# Reshaping a minibinder's interface with a DUF721 protein

The target is a DUF721 domain-containing protein. Its binding site is a largely helical surface where valines and leucines form a hydrophobic patch bordered by charged side chains.

Target sequence: MTSALDGVLARVEPKTPLARLQRVWPGVVGPVLTPHATPTAMSGDGVVTVTCDAAVWAQEMDLLAYELIDRLNAELGPGTVRELRCRATDSAAWARQRRPRRKTERK

Starting minibinder, 92 residues: SEREIKRFLRPFVDALEQGRSHRVIRYFRKDAARAVIRAGVRSEEEQERIFREVARERGASPELFERAFRLFLIMYEWELAAAAAAGDDDDQ

A model of the two together, with the target as the first chain:
């Protein structure tokens, strides 16, 4: 079994914010979420892109975002993660509908 | 008891169906997970059976049941891990 990737990660200090996030992610989000949701990008202002393997998991990440941000920041430091943007494979593109107007528009 | 577990599952299912705030849903979800842990029901199969009975009683759609049970399992695992960590604090 090639666990060379595991060995490399154990020996390399996570230098980027994304790498630090990826290291703590499995322990923070737990065994139900980890196989289905992966942090794949992180902006300098704390916006994390989470890629999910199905639309149902992107939906659950959206509901859980507040809880997950709290749990992640407990490990990474306050204010580190500010937003989770969750998308699934093909169908995730349609989870973000165009935004409706909300000022004074009547129905 | 199973009856006691159902007492905590019903508000969670209702809150999810009603689209209550994420904070309210989290509150009931946590209570449900803790009730199952206190009752000692550790079999996912038995947990699912009990959840299915509650969902049926409440008229929940199959999609709502699948969502509620998935969310419950996530919290259940978090609560189990927290309980284990609390019992073993001498890490490093």
């Amino acid at each position: 079994m090639t666990s060379a990737l595991d060995g490399v990660l154990a020996r390399v200090e996570p230098k980027t914010p994304l790498a630090r996030l990826q290291r703590v992610w499995p322990g923070v989000v737990g065994p139900v979420l980890t196989p289905h949701a992966t942090p794949t990008a992180m902006s300098g202002d704390g916006v994390v892109t989470v890629t999910c393997d199905a639309a149902v998991w992107a939906q659950e990440m959206d509901l859980l975002a507040y809880e997950l941000i709290d749990r992640l920041n407990a490990e990474l430091g306050p204010g580190t993660v500010r937003e989770l943007r969750c998308r699934a494979t093909d169908s995730a593109a349609w989870a973000r509908q165009r935004r409706p107007r909300r000022k004074t528009e009547r129905k | 008891s199973e009856r006691e577990i159902k007492r905590f599952l019903r508000p969670f299912v209702d809150a999810l169906e009603q689209g209550r705030s994420h904070r309210v849903i989290r509150y009931f979800r946590k209570d449900a997970a803790r009730a199952v842990i206190r009752a000692g029901v550790r079999s996912e199969e038995e947990q699912e059976r009990i959840f299915r009975e509650v969902a049926r009683e409440r008229g929940a759609s199959p999609e709502l049941f699948e969502r509620a049970f998935r969310l419950f399992l996530i919290m259940y695992e978090w609560e189990l891990a927290a309980a284990a960590a609390a019992g073993d604090d001498d890490d490093q």

The binder's fourth helix covers the patch. Its Leu71 lies against target Glu60, Leu63 and Leu64, its Ile74 against target Val32, Leu33 and Leu64, and its Trp78 hydrogen bonds to the backbone of target Val29. Binder Arg67 and Arg70 form salt bridges with target Glu60, while Arg26 and Arg29, on the binder's second helix, pair with target Glu67.

All structures and binding changes here come from a computational model's assessment of each variant, not from measurement. Each trial modifies the running best, initially the starting design.

## Trial 1: Leu16Glu/Ile74Arg

Leu16Glu/Ile74Arg is predicted to weaken binding greatly, so the starting design stays. Binder Leu16, on the first helix, only grazes target Leu63, whereas Ile74 sits within the hydrophobic patch. The variant has no reliable pose. Burying a charged arginine is a plausible cause, though the glutamate may contribute.

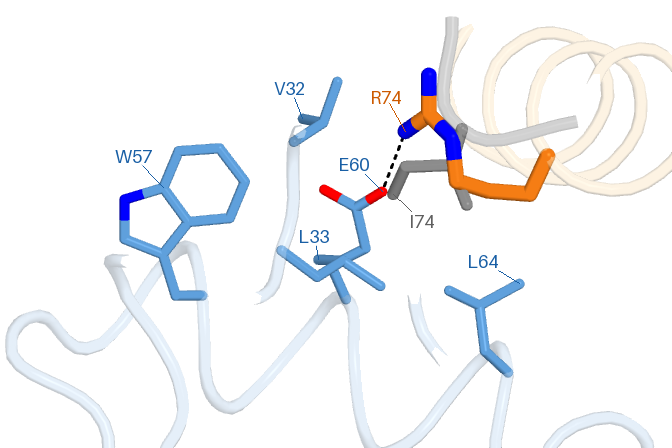
Ile74Arg is shown with the old side chain gray, the new one orange, and target Val32, Leu33, Trp57, Glu60 and Leu64 blue. Dashes in these pictures mark polar contacts in a single prediction; a bond that most other predictions lack is treated as absent in the text.

## Trial 2: Lys6Arg/Asp89Val

With Lys6Arg/Asp89Val, predicted binding is stronger, and the variant becomes the running best. The first substitution keeps a positive charge on the first helix, and the second removes a negative charge from a loop. Neither position steadily touches the target before or after, so contacts do not explain the gain.

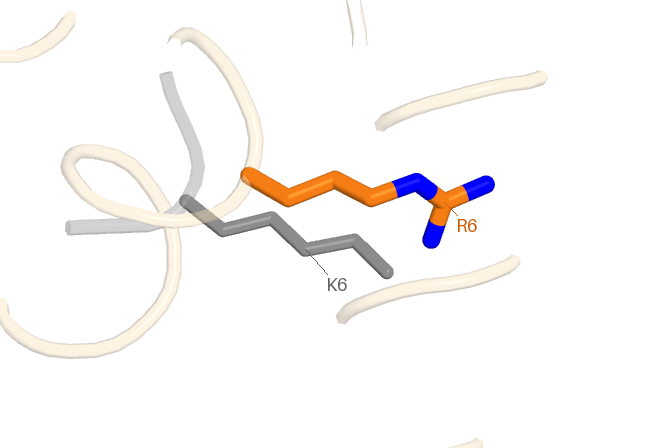
Lys6Arg is shown with no target residue near enough to draw.

## Trial 3: Arg29Gly/Glu45Lys

Arg29Gly/Glu45Lys is predicted to strengthen binding greatly and is carried forward. Glycine gives up Arg29's salt bridge to target Glu67, and binder Lys30 forms one instead. Binder Arg26 also leaves that glutamate, settling against target Leu64 and hydrogen bonding to the backbone of Leu63. Thinning a cluster of positive side chains may let the others sit better. Position 45, on the third helix, makes no steady contact with either charge, but its share cannot be separated here.

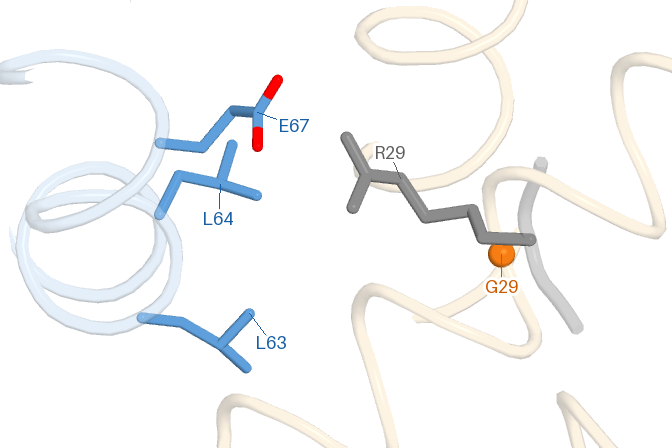
Arg29Gly appears beside target Leu63, Leu64 and Glu67.

## Trial 4: Arg67Gly/Leu71Val/Leu73Asn

After Arg67Gly/Leu71Val/Leu73Asn, predicted affinity falls sharply, and the set is dropped. The variant cannot be placed with confidence, so only the old contacts offer clues. Glycine removes a side chain that paired with target Glu60, valine has less reach toward target Leu63 and Leu64, and asparagine puts a polar group where leucine met target Val32. Any of these could matter.

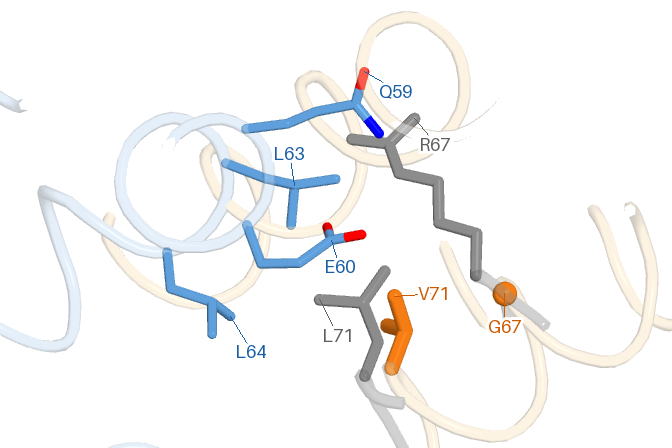
Arg67Gly/Leu71Val is overlaid on the earlier design's pose, with target Gln59, Glu60, Leu63 and Leu64.

## Trial 5: Leu73Val/Trp78Leu

The Leu73Val/Trp78Leu variant is predicted to bind much worse and is set aside. Binder Trp78 spans target Val29, Leu64, Glu67, Leu68 and Arg71. Leucine reaches only the last two and, despite a new backbone hydrogen bond to Arg71, lacks the ring NH that bonded to Val29. Binder Val73 scarcely reaches target Val32. The smaller side chains probably leave the patch poorly covered.

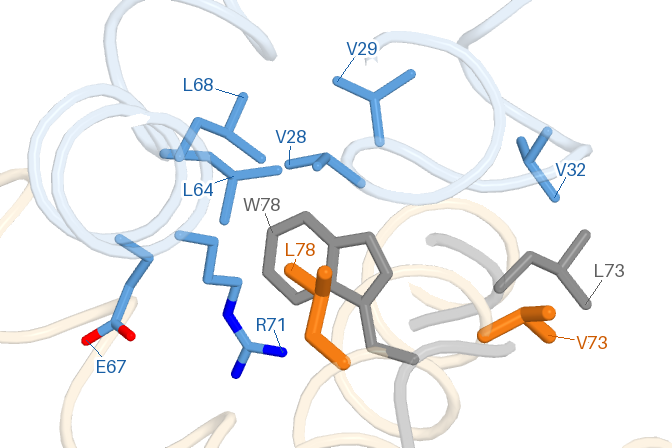
Leu73Val/Trp78Leu is drawn with target Val28, Val29, Val32, Leu64, Glu67, Leu68 and Arg71.

## Trial 6: Leu16Trp/His22Arg/Arg67Gln

Leu16Trp/His22Arg/Arg67Gln is predicted to be strongly deleterious, leaving the running best unchanged. Binder Trp16 remains peripheral, while Arg22 gains hydrogen bonds to target Tyr66 and the Asp62 backbone. Binder Gln67 bonds to target Gln59 but loses Glu60, and binder Ile25, Arg26 and Leu73 lose packing. The new polar contacts apparently cannot offset these losses.

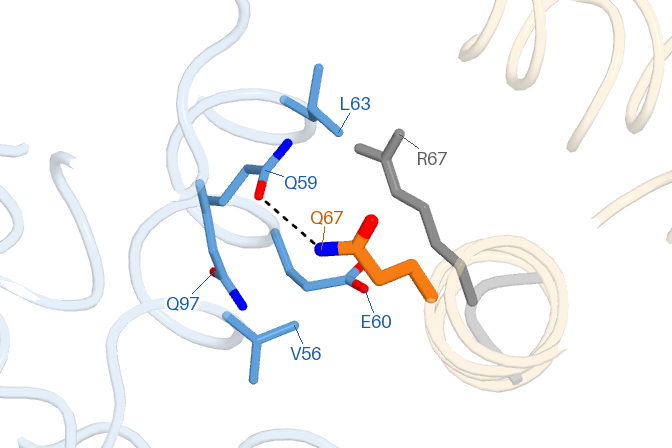
Arg67Gln is shown with target Val56, Gln59, Glu60, Leu63 and Gln97.

## Trial 7: Ile25Met/Trp78Asn

With Ile25Met/Trp78Asn, predicted binding is far weaker, and neither is kept. No dependable pose emerges. Asparagine can donate a hydrogen bond, but is probably too short and polar to replace tryptophan's broad ring. Methionine may also disturb the fit that binder Ile25 had against target Leu63.

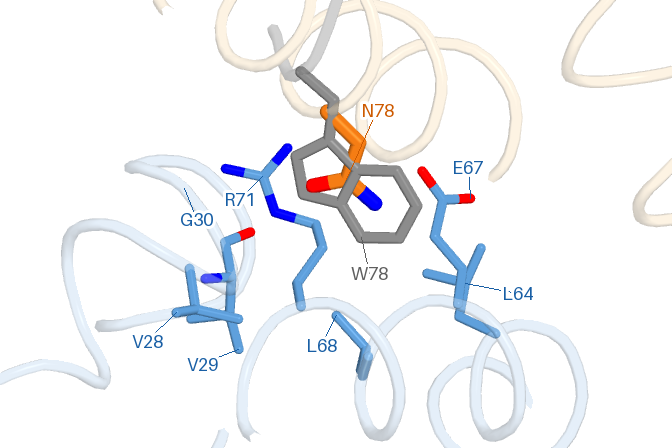
Trp78Asn appears with target Val28, Val29, Gly30, Leu64, Glu67, Leu68 and Arg71.

## Trial 8: Arg67Ile/Leu73Val

Arg67Ile/Leu73Val is predicted to weaken binding severely and is discarded. The binder's placement becomes uncertain. Isoleucine offers target Glu60 neither a charge nor a side-chain hydrogen bond, and valine again shortens the side chain facing target Val32, so both are plausible contributors.

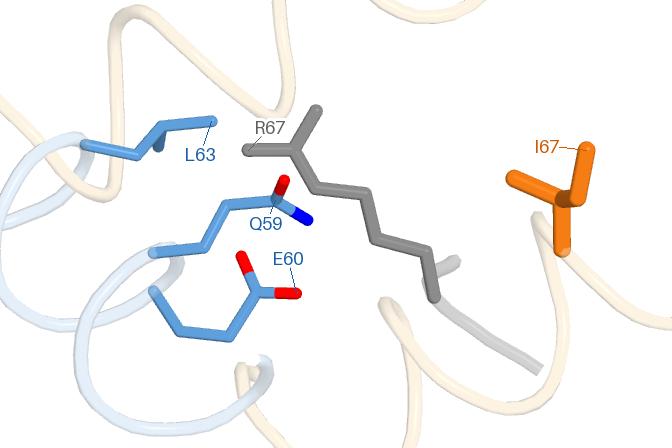
Arg67Ile is superimposed on the earlier design's pose, beside target Gln59, Glu60 and Leu63.

## Trial 9: Arg26Leu/Arg70Met/Ile74Tyr

For Arg26Leu/Arg70Met/Ile74Tyr, predicted affinity falls steeply, and the running best stands. The complex is too uncertain to inspect. Leucine cannot reproduce arginine's hydrogen bond to the target Leu63 backbone, nor methionine the salt bridge to target Glu60. Tyrosine may also fit poorly where isoleucine nestled among target Val32, Leu33 and Leu64.

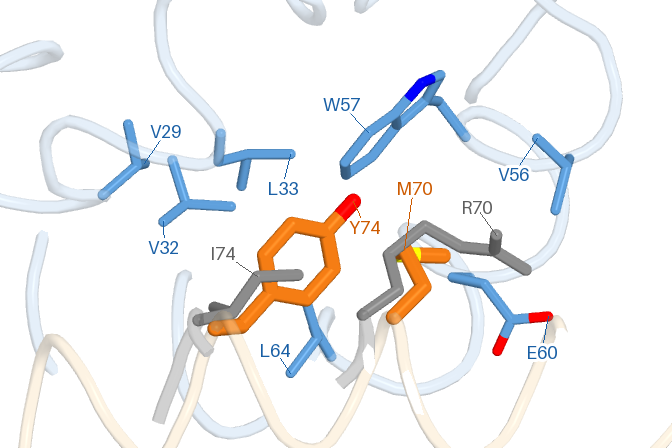
Arg70Met/Ile74Tyr is shown with target Val29, Val32, Leu33, Val56, Trp57, Glu60 and Leu64.

## Trial 10: Ile25Asn/Lys30Tyr

The Ile25Asn/Lys30Tyr variant is predicted to bind far worse and is not retained. On the binder's second helix, Asn25 keeps little of isoleucine's contact with target Leu63. Binder Tyr30 rests against target Glu67 and hydrogen bonds to it, replacing the salt bridge. Lost hydrophobic contact, lost positive charge or both may be responsible.

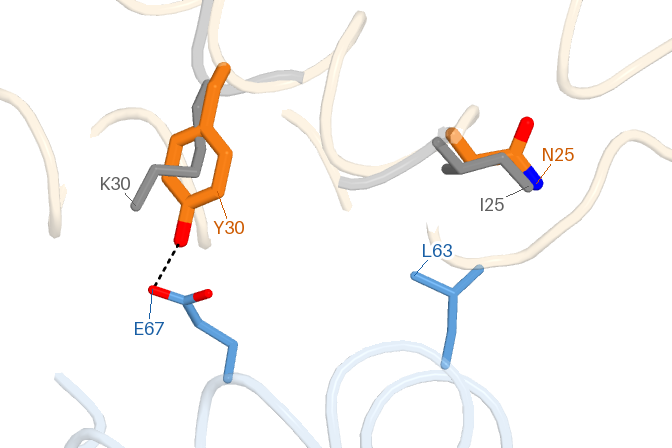
Ile25Asn/Lys30Tyr is drawn next to target Leu63 and Glu67.

## Trial 11: Leu71Phe/Ile74Val

Leu71Phe/Ile74Val is predicted to be highly deleterious and is dropped. Binder Phe71 keeps target Leu63 and Leu64 but loses Glu60, while binder Val74 trades target Val32 for Trp57. Binder Ile25 and Arg26 also lose their contacts with the target leucines. Both replacements are hydrophobic, which suggests that shape matters here as well.

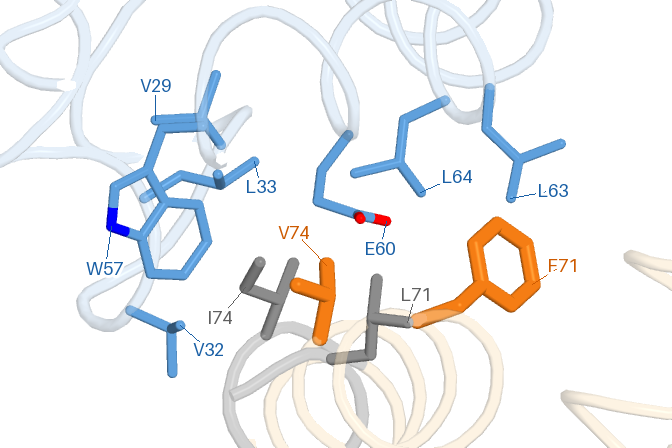
Leu71Phe/Ile74Val appears with target Val29, Val32, Leu33, Trp57, Glu60, Leu63 and Leu64.

## Trial 12: Leu73Ile/Trp78Thr

With Leu73Ile/Trp78Thr, predicted binding is much weaker, so the running best remains. There is no trustworthy pose. Threonine is probably too small to stretch from target Val29 to Arg71 as tryptophan does, and isoleucine's branching may alter the contact with target Val32.

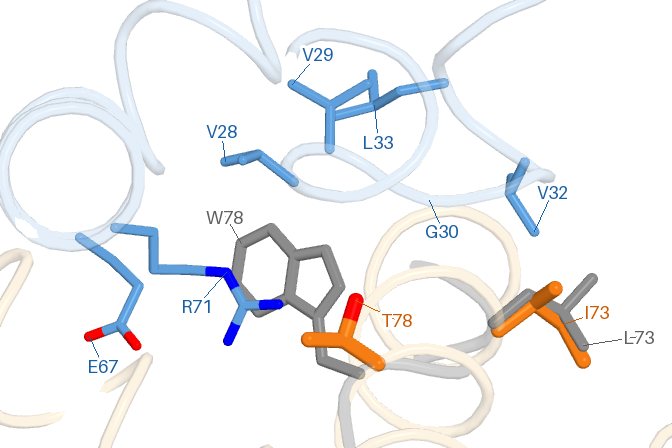
Leu73Ile/Trp78Thr is placed on the earlier design's pose, with target Val28, Val29, Gly30, Val32, Leu33, Glu67 and Arg71.

## Trial 13: His22Tyr/Lys30Arg/Arg67His

After His22Tyr/Lys30Arg/Arg67His, predicted affinity rises, and all three enter the running best. Where binder His22 touched target Asp62 and Leu63, the longer tyrosine lies along Leu63, Leu64 and Glu67 and hydrogen bonds to that glutamate. Binder Arg30 makes no steady contact, but Arg26 leaves the leucines to resume its salt bridge with target Glu67, near the like-charged target Arg71. Binder Ile25 loses target Leu63.

Binder His67 replaces the salt bridge to target Glu60 with a hydrogen bond, suggesting that a polar link can suffice. No single substitution can be credited.

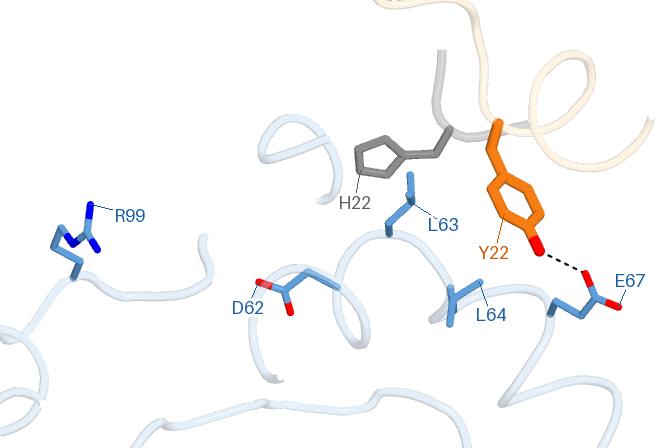
His22Tyr is shown with target Asp62, Leu63, Leu64, Glu67 and Arg99.

## Trial 14: Leu73Ile/Ile74Leu/Glu77Asn

Leu73Ile/Ile74Leu/Glu77Asn is predicted to weaken binding greatly and is set aside. The variant lacks a convincing pose. Exchanging leucine and isoleucine preserves size but moves the branch points, possibly spoiling the fit around target Val32. Asparagine also shortens and neutralizes the side chain that rested on target Pro31.

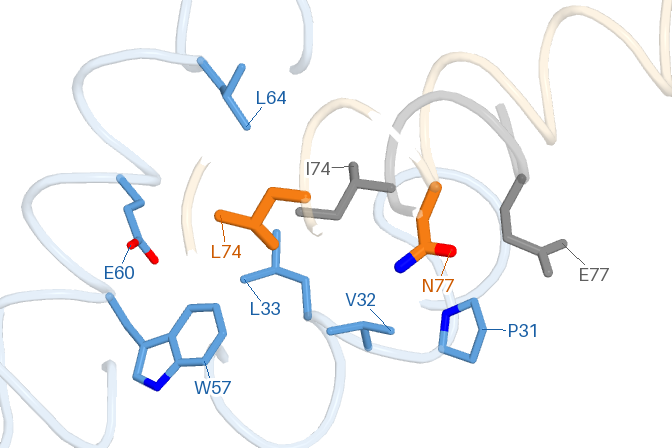
Ile74Leu/Glu77Asn is drawn with target Pro31, Val32, Leu33, Trp57, Glu60 and Leu64.

## Trial 15: Tyr22His/Ser43Pro/Lys45Glu

Tyr22His/Ser43Pro/Lys45Glu is predicted to be roughly neutral and is not adopted. Binder His22 keeps only target Leu63, and binder Arg26 shifts from target Glu67 to Leu64. Possibly in compensation, binder Ile25 regains target Leu63 and binder His67 bonds to target Gln59. Loop position 43 and position 45 still make no steady contact. Two earlier substitutions are reversed here, so neither Tyr22 nor Lys45 seems essential to the binder, although offsetting effects are possible.

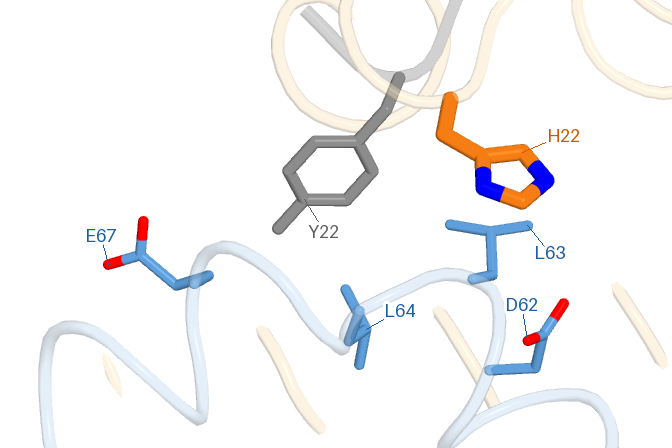
Tyr22His appears beside target Asp62, Leu63, Leu64 and Glu67.

## Trial 16: Arg70His/Glu77Met

The Arg70His/Glu77Met variant is predicted to bind much worse and is discarded. Binder His70 still meets target Val56, Trp57 and Glu60, and binder Met77 still touches target Pro31. Some packing is even gained elsewhere. The evident loss is the salt bridge to target Glu60, a likely cause, though removing the charge at binder position 77 could also matter.

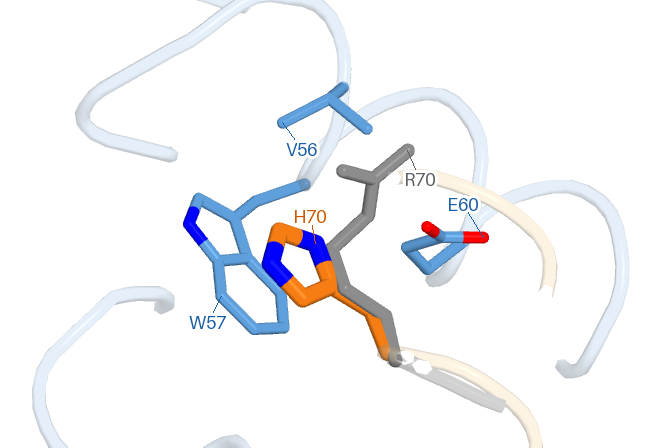
Arg70His is shown with target Val56, Trp57 and Glu60.

## The resulting design

The overall best comes from trial 13 and is predicted to bind far better than the start, with a confidently modelled interface. It carries Lys6Arg/His22Tyr/Arg29Gly/Lys30Arg/Glu45Lys/Arg67His/Asp89Val.

Final sequence: SEREIRRFLRPFVDALEQGRSYRVIRYFGRDAARAVIRAGVRSEKEQERIFREVARERGASPELFEHAFRLFLIMYEWELAAAAAAGDVDDQ

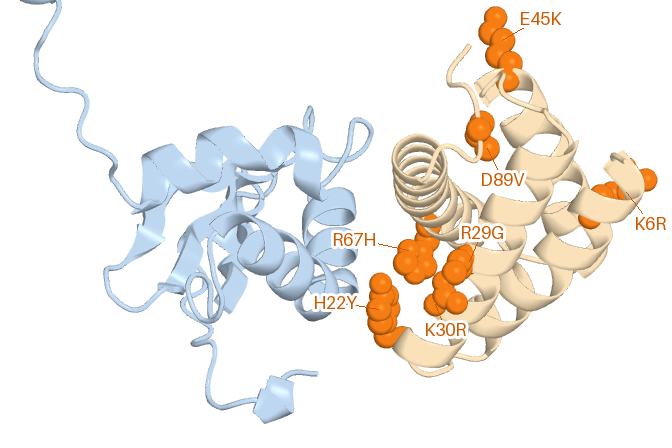
The whole final complex shows the target in pale blue, the binder in pale orange, and side chains that differ from the start as orange spheres.

## What this target wants from a binder

The predictions favor a closely fitted hydrophobic face on the binder's fourth helix: Leu71 against target Leu63 and Leu64, Leu73 and Ile74 around target Val32, and Trp78 supplying both a broad ring and a hydrogen bond to the target Val29 backbone. Every variant that altered this face fared much worse, though substitutions always came in groups, so each residue's importance is inferred.

At the edges, the predictions favor partners for the target's glutamates. Target Glu60 suits arginine at binder position 70, supported by arginine or histidine at 67. Target Glu67 accepts several arrangements from the second helix, including a salt bridge from binder Arg26 or Lys30 and a hydrogen bond from Tyr22, and does not appear to need binder Arg29.

The changes to avoid, by these predictions, are shrinking binder Trp78, putting polar or charged residues at binder positions 25, 73 or 74, and removing polar links to target Glu60. Even conservative hydrophobic exchanges on the fourth helix deserve caution.